Swaps on a minibinder for an FBD domain-containing protein

The target is an FBD domain-containing protein from Brassicaceae, and the sequence may be one domain of it: MPNLRFLKVYKSKDDGNDLLHIPEETEFPRRLRLLHWKAYPRKSLPLRFYLENLVELKMRQSQLQKLWEGTKALTNLKKMDLSWSFNLKELPDFSNTTMLESLVLRGCKNLVEIHSSIGNLRRIEFLQMSFCVKLQVVPALFNLAPLAFVGM
The binder is a 94-residue minibinder, and this is the first baseline: MSLFLPKAKIKIERNPDELIFIIEIKNEKDVERFRRKLDRLVEEFLEAARKKGVPVHVIIKSGNQLLIISISFDKEEGGYDFTVRRVRRDEDSQ

Predicted starting complex, target first:
Amino acid sequence: MPNLRFLKVYKSKDDGNDLLHIPEETEFPRRLRLLHWKAYPRKSLPLRFYLENLVELKMRQSQLQKLWEGTKALTNLKKMDLSWSFNLKELPDFSNTTMLESLVLRGCKNLVEIHSSIGNLRRIEFLQMSFCVKLQVVPALFNLAPLAFVGM
Amino acid sequence: MSLFLPKAKIKIERNPDELIFIIEIKNEKDVERFRRKLDRLVEEFLEAARKKGVPVHVIIKSGNQLLIISISFDKEEGGYDFTVRRVRRDEDSQ
């Protein structure tokens, strides 16, 4: 599994959040580029979440309450889709996810806010917040200023 | 709806099946001031989408970039369909 680049976990029928048992100490492969996991059953990602090569994270209908604490070095992440993750309450600081182009949060009905750092991301081009009924409007929904060239 | 937006040019296109607001910010220095006013205006755009029963599109232009906010009210789900897209004008490559 260390060389696995693509991991997709699907259910043929959604009978609940605990259909697939995953040991607590399970580590995701570090070379993983794409992680799709429908109905991910845990409240958070594993503590040893070291997916620096990850380009796409799709966890629809997850049981996540939060993704991670603080900032993570997911510097290659371009696409994130957490649609219908009903227990998701917050998103983390995105300051180190500078390649992010798309964030889809359709139906995250308990989400209260999106961290304002998303408005400073130079590559963000699509943000969907449909049916996020608790979400306050994020002031950084647009960033129209020329991107400061970061040699920073 | 009040459209008092200093330092911005505003155009409204009213079609039978949609309402389009085009807002041009000529000086990038004014983007941050406009952004704060836009937050208050978003509430008015949401209400317009709900009352008119048609999609509302807000196109904000600054320099080579467009920010496209698309809002519609879904009566069956009882909520808003709400997206934001940012589009960069491609420079011709030769």
Every structure and every outcome described here is computed; nothing has been measured.

How would Glu28 to Gln together with Ser62 to Leu change the binder's interaction with the target? Glu28 sits on the first helix and Ser62 on the third strand. Neither has a steady contact with the target in the baseline.

Prediction: the pair would weaken it. The modelled pose is too uncertain to read new contacts from, so the contacts don't explain the decline. One possibility is that leucine adds a greasy side chain where it finds no clear partner. The baseline stays as it was.

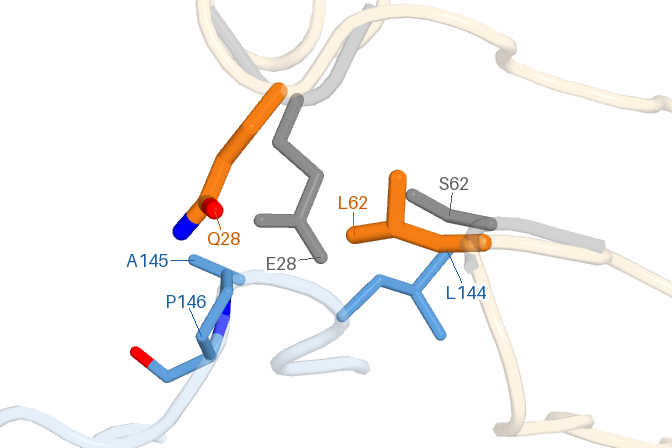
Glu28 to Gln and Ser62 to Leu laid onto the baseline's pose, with the old side chains gray, the new ones orange and target residues Leu144, Ala145 and Pro146 blue. Only one of the repeated predictions is pictured each time, with dashes for its possible hydrogen bonds; the text counts only contacts that most of the models share.

Does swapping Arg35 to Gly and Leu46 to Lys strengthen or weaken the complex with the target? Both residues are on the first helix. Arg35 packs against the target's Phe142, while Leu46 has no steady contact.

Prediction: strengthens it, by a large margin. Yet Gly35 gives up the Phe142 contact and Lys46 gains none, so the contacts don't explain the improvement, and the two swaps can't be told apart. Both carry forward into the new baseline.

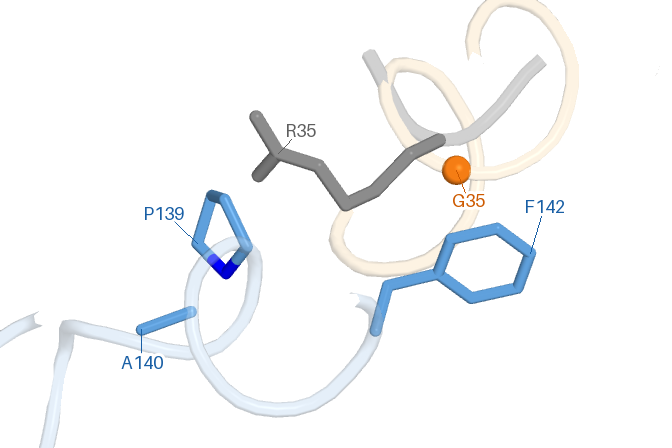
Arg35 to Gly on the first helix, near target residues Pro139, Ala140 and Phe142.

If we introduced Asp74 to Asn, Phe82 to Val and Arg85 to Glu, should we expect the binder to improve? Asp74, on the fourth strand, packs on the target's Phe131. On the fifth strand, Phe82 pairs backbone to backbone with Met129 and Ser130 and lays its ring on Met129, while Arg85 packs on Phe126.

Prediction: no, expect a steep decline. No trustworthy pose emerges, so the new contacts are unknown. Turning a positive side chain negative at 85 and losing an aromatic ring at 82 may both hurt, but the variant doesn't separate them. The baseline is unchanged.

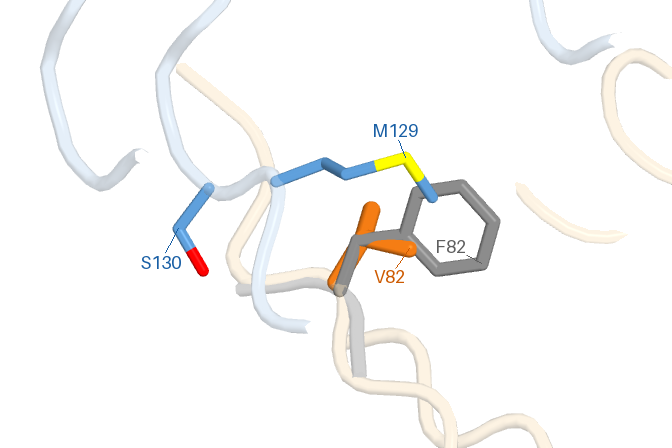
Phe82 to Val on the fifth strand, beside target residues Met129 and Ser130.

Could you describe how the variant with Phe34 to Tyr and Val84 to Thr fares against the baseline? Phe34, on the first helix, has no steady target contact. Val84, on the fifth strand, pairs through its backbone with the target's Leu127.

Prediction: it fares much worse. The model doesn't settle on a pose that shows why. Both swaps add a hydroxyl group, and threonine's may suit the nonpolar neighborhood of Leu127 poorly, though either swap could be at fault. The baseline stands.

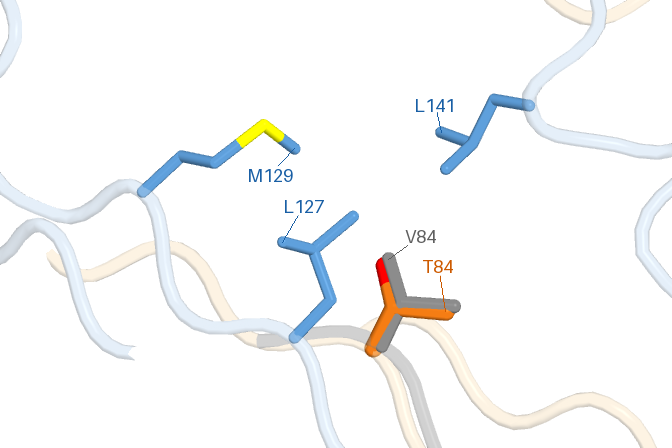
Val84 to Thr on the fifth strand, near target residues Leu127, Met129 and Leu141.

So if we introduce Leu38 to Val, Asp74 to Thr and Asp81 to Met, does binding go down? Leu38, on the first helix, packs on the target's Phe142, and Asp74 packs on Phe131. Asp81, on the fifth strand, forms a salt bridge with the target's Arg106 and also packs on Phe131.

Prediction: yes, it drops. The binder shifts in its pose. Val38 only grazes Leu141, Thr74 has no steady contact, and Met81 keeps Phe131 but, being uncharged, can't keep the salt bridge. That loss is a plausible part of the cost, shared with the other two swaps. The baseline remains.

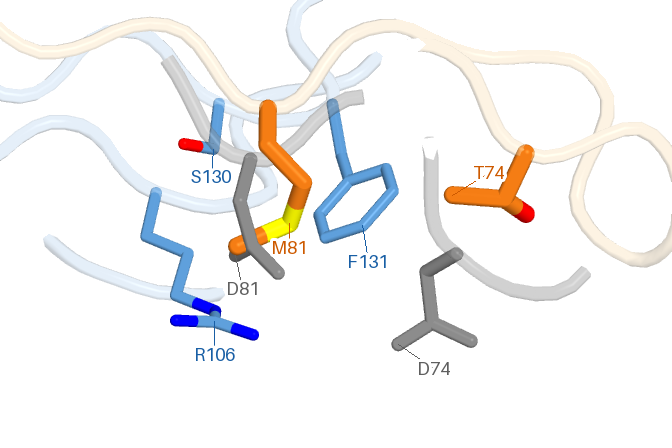
Asp81 to Met and Asp74 to Thr, near target residues Arg106, Ser130 and Phe131.

Would the variant with Ile60 to Val and Val84 to Ala bind the target better or worse than the baseline? Ile60, on the third strand, has no steady target contact. Val84 offers its backbone pairing with Leu127.

Prediction: worse than the baseline. Ala84 keeps the pairing, and Arg86 even gains packing on Leu144. Both swaps trim a nonpolar side chain, and the lost bulk may matter, but which one costs more is unclear. The baseline is kept.

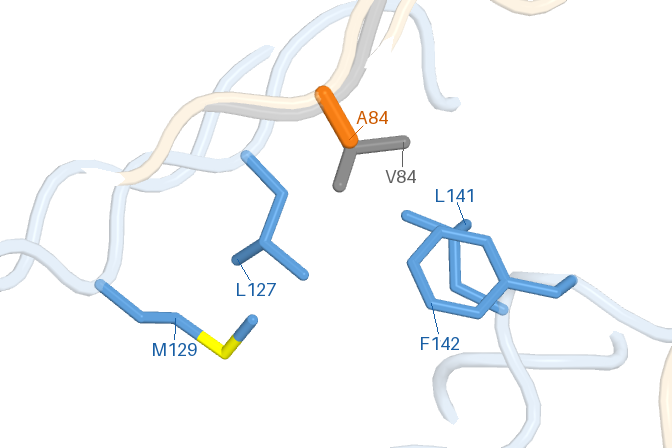
Val84 to Ala on the fifth strand, near target residues Leu127, Met129, Leu141 and Phe142.

How would Val84 to Ile, on its own, change the interaction with the target? The position is the same, with valine's backbone paired to Leu127.

Prediction: it likely wouldn't change it. Ile84 keeps the pairing and adds packing on Leu127 and Met129. The larger nonpolar side chain seems to suit these neighbors, but the extra contact brings no clear gain here. The swap isn't carried forward.

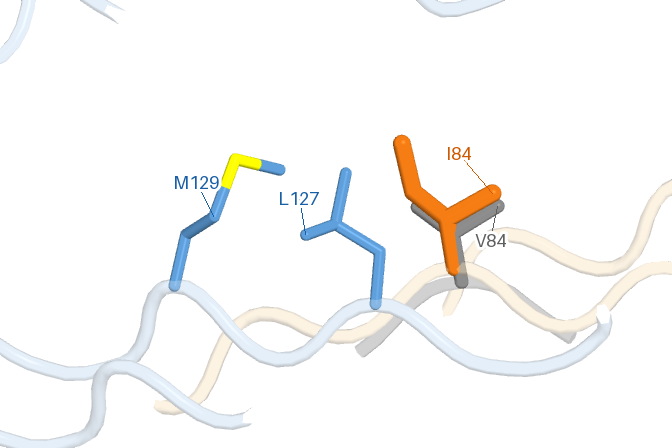
Val84 to Ile on the fifth strand, beside target residues Leu127 and Met129.

Does swapping Tyr80 to Ile and Phe82 to Ser strengthen or weaken the complex with the target? Both sit on the fifth strand. Tyr80 pairs backbone to backbone with the target's Phe131, and Phe82 pairs with Met129 and Ser130 while packing on Met129.

Prediction: weakens it, severely. The pose can't be read with confidence. Two aromatic side chains are gone, and small, polar serine is a poor substitute for a ring against Met129, which may account for some of the loss. The baseline holds.

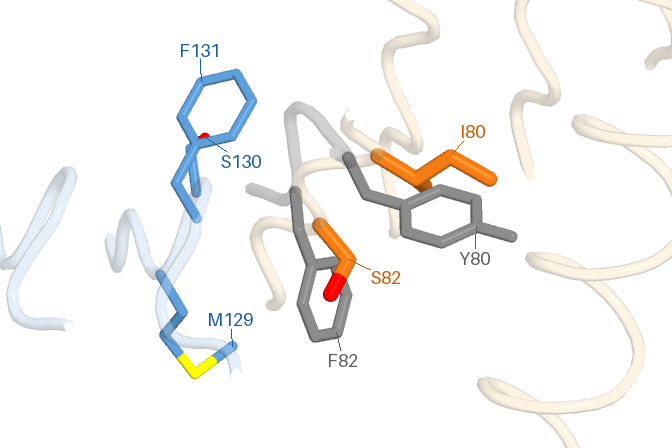
Tyr80 to Ile and Phe82 to Ser laid onto the baseline's pose, near target residues Met129, Ser130 and Phe131.

If we introduced Glu28 to Arg and Phe82 to Met, should we expect the binder to improve? Glu28 still has no steady target contact, and Phe82 has the pairing and packing just described.

Prediction: no, expect a decline. Arg28 makes only a faint contact with the target's Phe149. Met82 retains every contact phenylalanine had, so the contacts don't explain the result; the missing aromatic ring is one candidate. The baseline stays.

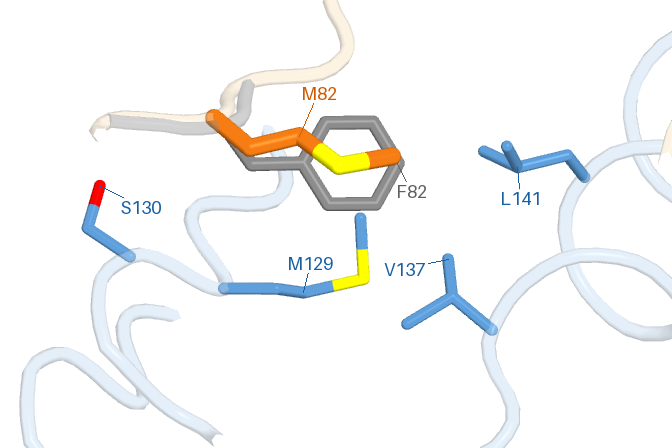
Phe82 to Met on the fifth strand, near target residues Met129, Ser130, Val137 and Leu141.

Could you say briefly how the variant with Tyr80 to Thr and Phe82 to Leu compares with the baseline? The old residues are again the two aromatics of the fifth strand, Tyr80 paired with Phe131 and Phe82 with Met129 and Ser130.

Prediction: it fares far worse. No dependable pose is available. Leucine is nonpolar, unlike serine, but it isn't aromatic either, so losing both rings again looks costly. The baseline is untouched.

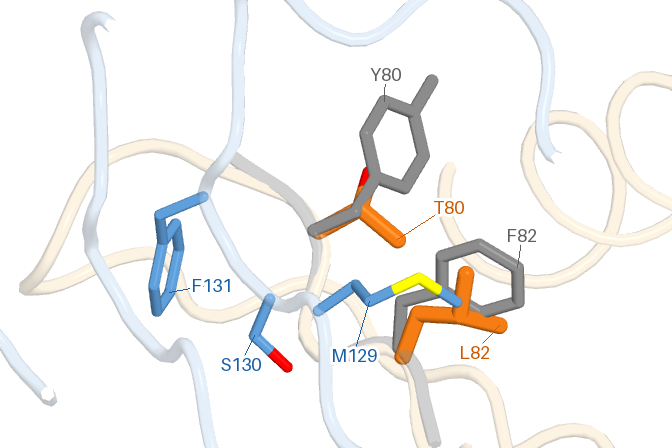
Phe82 to Leu and Tyr80 to Thr, near target residues Met129, Ser130 and Phe131.

So if we introduce Glu28 to Asp, Leu38 to Tyr and Asp74 to Phe, does binding go down? Glu28 has no steady contact, Leu38 packs on the target's Phe142, and Asp74 packs on Phe131.

Prediction: yes, it drops sharply. The modelled contacts are too unsure to use. Tyrosine and phenylalanine are both much bulkier than what they replace and may not fit, but three swaps at once leave the cause open. The baseline doesn't move.

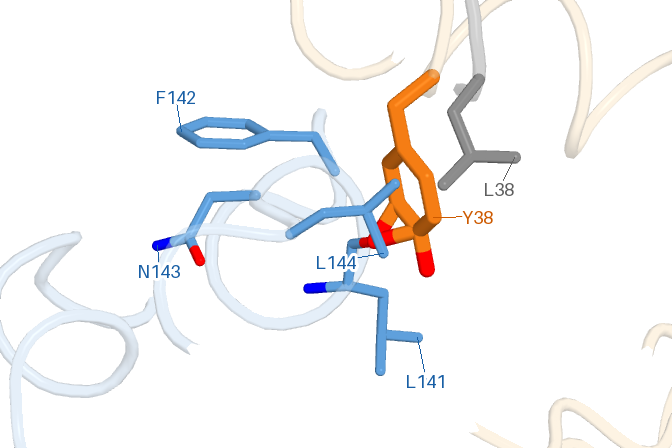
Leu38 to Tyr on the first helix, near target residues Leu141, Phe142, Asn143 and Leu144.

Would the Asp39 to Ala variant bind the target better or worse than the baseline? Asp39, on the first helix, packs on the target's Val138 and Pro139.

Prediction: better than the baseline. Ala39 packs on Val137 and Pro139, and there are new contacts around it: Arg36 on Pro139, and Val42 and Phe82 on Val137. Removing a charge from a largely nonpolar spot is a likely reason. Ala39 joins the baseline.

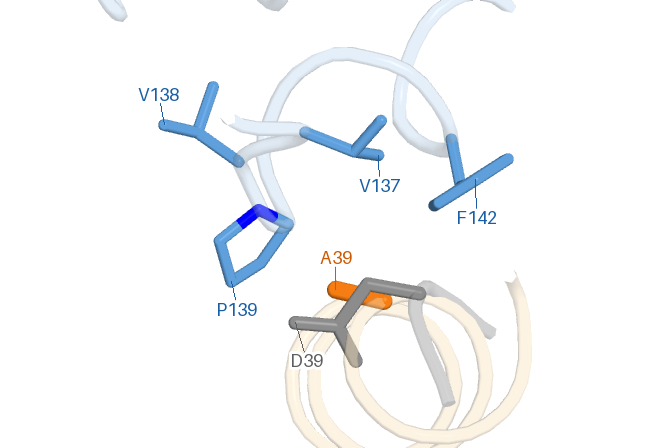
Asp39 to Ala on the first helix, near target residues Val137, Val138, Pro139 and Phe142.

How would Glu32 to Arg with Phe82 to Leu change the interaction with the target? Glu32, on the first helix, lightly touches the target's Asn143. Phe82 now packs on Val137 as well as Met129, besides its backbone bonds.

Prediction: the pair would weaken it. Arg32 packs on Asn143, Val31 and Ile60 reach Phe142, and Asp81 gains a hydrogen bond to Ser130. Leu82 keeps its backbone bonds and Met129 but loses Val137, which may outweigh those gains. The baseline stays put.

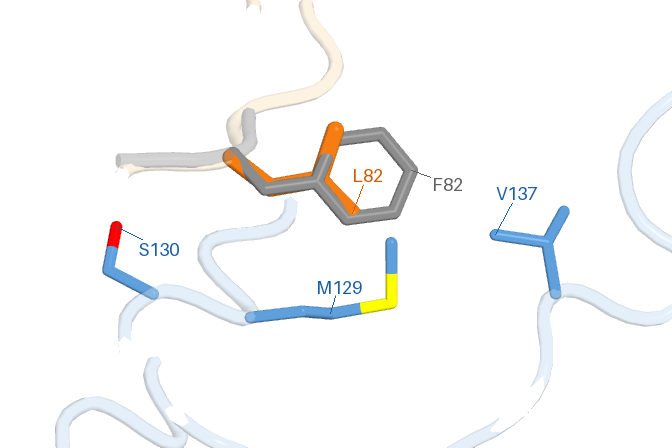
Phe82 to Leu on the fifth strand, near target residues Met129, Ser130 and Val137.

Does Glu32 to Arg alone strengthen or weaken the complex with the target? The old glutamate has only that light touch on Asn143.

Prediction: does neither. Arg32 has no steady contact, while Ala39 picks up Phe142. A side chain with so little to hold may simply matter little, which points to Leu82 as the likelier cost in the previous pair. The baseline keeps Glu32.

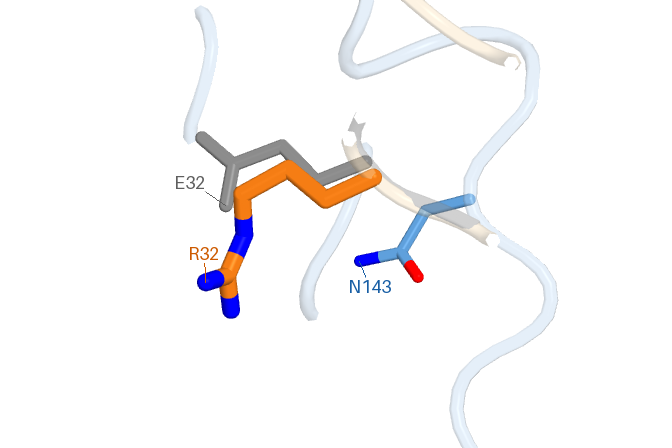
Glu32 to Arg on the first helix, near target residue Asn143.

If we introduced Phe82 to Leu and Arg88 to Lys, should we expect the binder to improve? Phe82 packs on Met129 and Val137, and Arg88, further along the fifth strand, has no steady target contact.

Prediction: no, expect a decline. Lys88 touches nothing steadily either. Leu82 loses Val137 again, and so does Val42, though Asp81 gains a hydrogen bond to Ser130. The loss of the aromatic ring is the likelier reason. The baseline is retained.

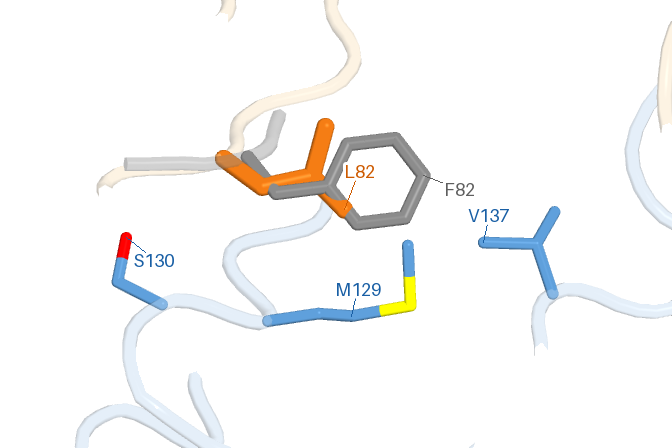
Phe82 to Leu on the fifth strand, near target residues Met129, Ser130 and Val137.

Could you describe how the Arg85 to Phe variant fares against the baseline? Arg85, on the fifth strand, packs on the target's Phe126.

Prediction: it fares far worse. Phe85 still packs on Phe126, and Gln65 even gains Leu144, so the contacts don't explain the drop. Losing a positive charge close to the target's Glu125 may contribute. The baseline keeps Arg85.

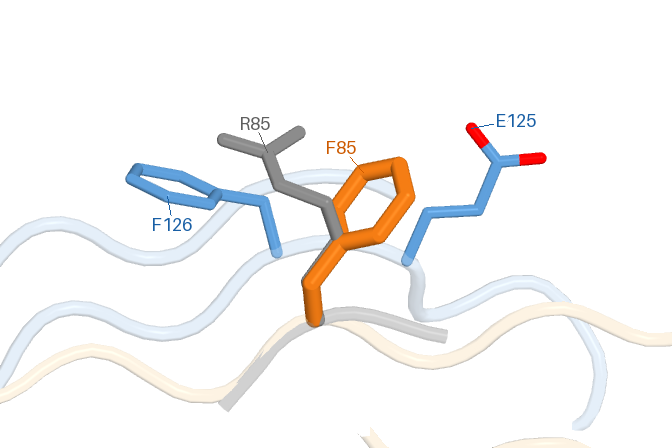
Arg85 to Phe on the fifth strand, near target residues Glu125 and Phe126.

So if we introduce Leu67 to Met, Asp74 to Ser and Val84 to Ile, does binding go down? Leu67, on the fourth strand, packs on the target's Phe142 and Leu144. Asp74 packs on Phe131, and Val84 pairs through its backbone with Leu127.

Prediction: no, it goes up. Met67 and Ser74 keep their predecessors' contacts. Ile84 keeps its pairing and packs on Leu127, Met129, Leu141 and Phe142. Ala39 also reaches Phe142, Gln65 reaches Pro146, and Asp81 bonds to Ser130. Ile84's wider nonpolar contact may help, but the credit belongs to the trio. All three swaps enter the baseline.

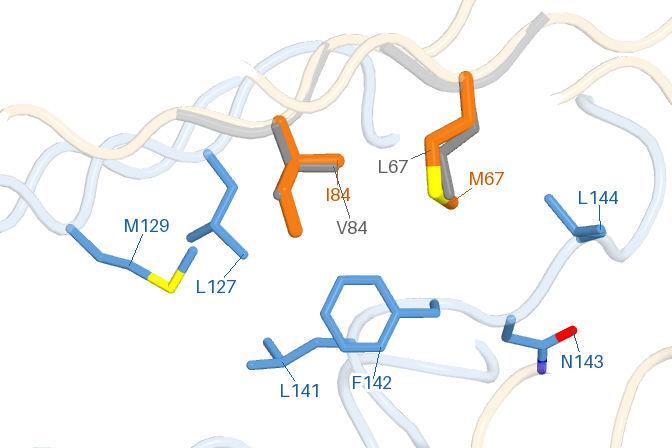
Val84 to Ile and Leu67 to Met, near target residues Leu127, Met129, Leu141, Phe142, Asn143 and Leu144.

The best design overall carries Gly35, Ala39, Lys46, Met67, Ser74 and Ile84, and is predicted to bind far better than the starting one: MSLFLPKAKIKIERNPDELIFIIEIKNEKDVERFGRKLARLVEEFKEAARKKGVPVHVIIKSGNQLMIISISFSKEEGGYDFTIRRVRRDEDSQ

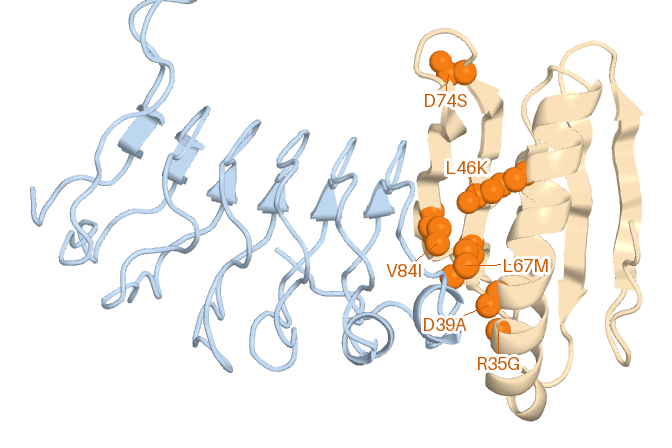
The whole final complex, with the target pale blue, the binder pale orange and the side chains that differ from the start shown as orange spheres.

What, then, does this target want from a binder? The predictions favor a fifth strand that pairs, backbone to backbone, with the target's stretch from Glu125 to Phe131. Along it, position 82 favors phenylalanine: valine, serine, methionine and leucine all came in losing variants, always with other swaps, though the leucine evidence is the firmest. Position 80 is best left as tyrosine, with the doubt that it was only ever changed alongside 82. Position 84 favors a nonpolar side chain with some bulk, valine or isoleucine, over alanine or threonine. Position 85 favors arginine; phenylalanine fails there alone, and glutamate fails in company. Keeping Asp81 opposite the target's Arg106 also looks prudent.

On the helix, the predictions favor a small, uncharged residue at 39, facing Val137 and Pro139, and leucine at 38, facing Phe142, though its replacements were never tested alone. Glycine at 35 is favored only as part of a pair. On the fourth strand, methionine at 67 suits Phe142 and Leu144 within the winning trio. Serine at 74 does well there too, while asparagine, threonine and phenylalanine all appeared in losing groups, so no simple rule about charge or size holds at that position.

What to avoid, on these predictions, is giving up the ring at 82, the positive charge at 85, or the nonpolar bulk at 84. A new contact alone is no promise of a better binder: several variants gained contacts and still fell behind.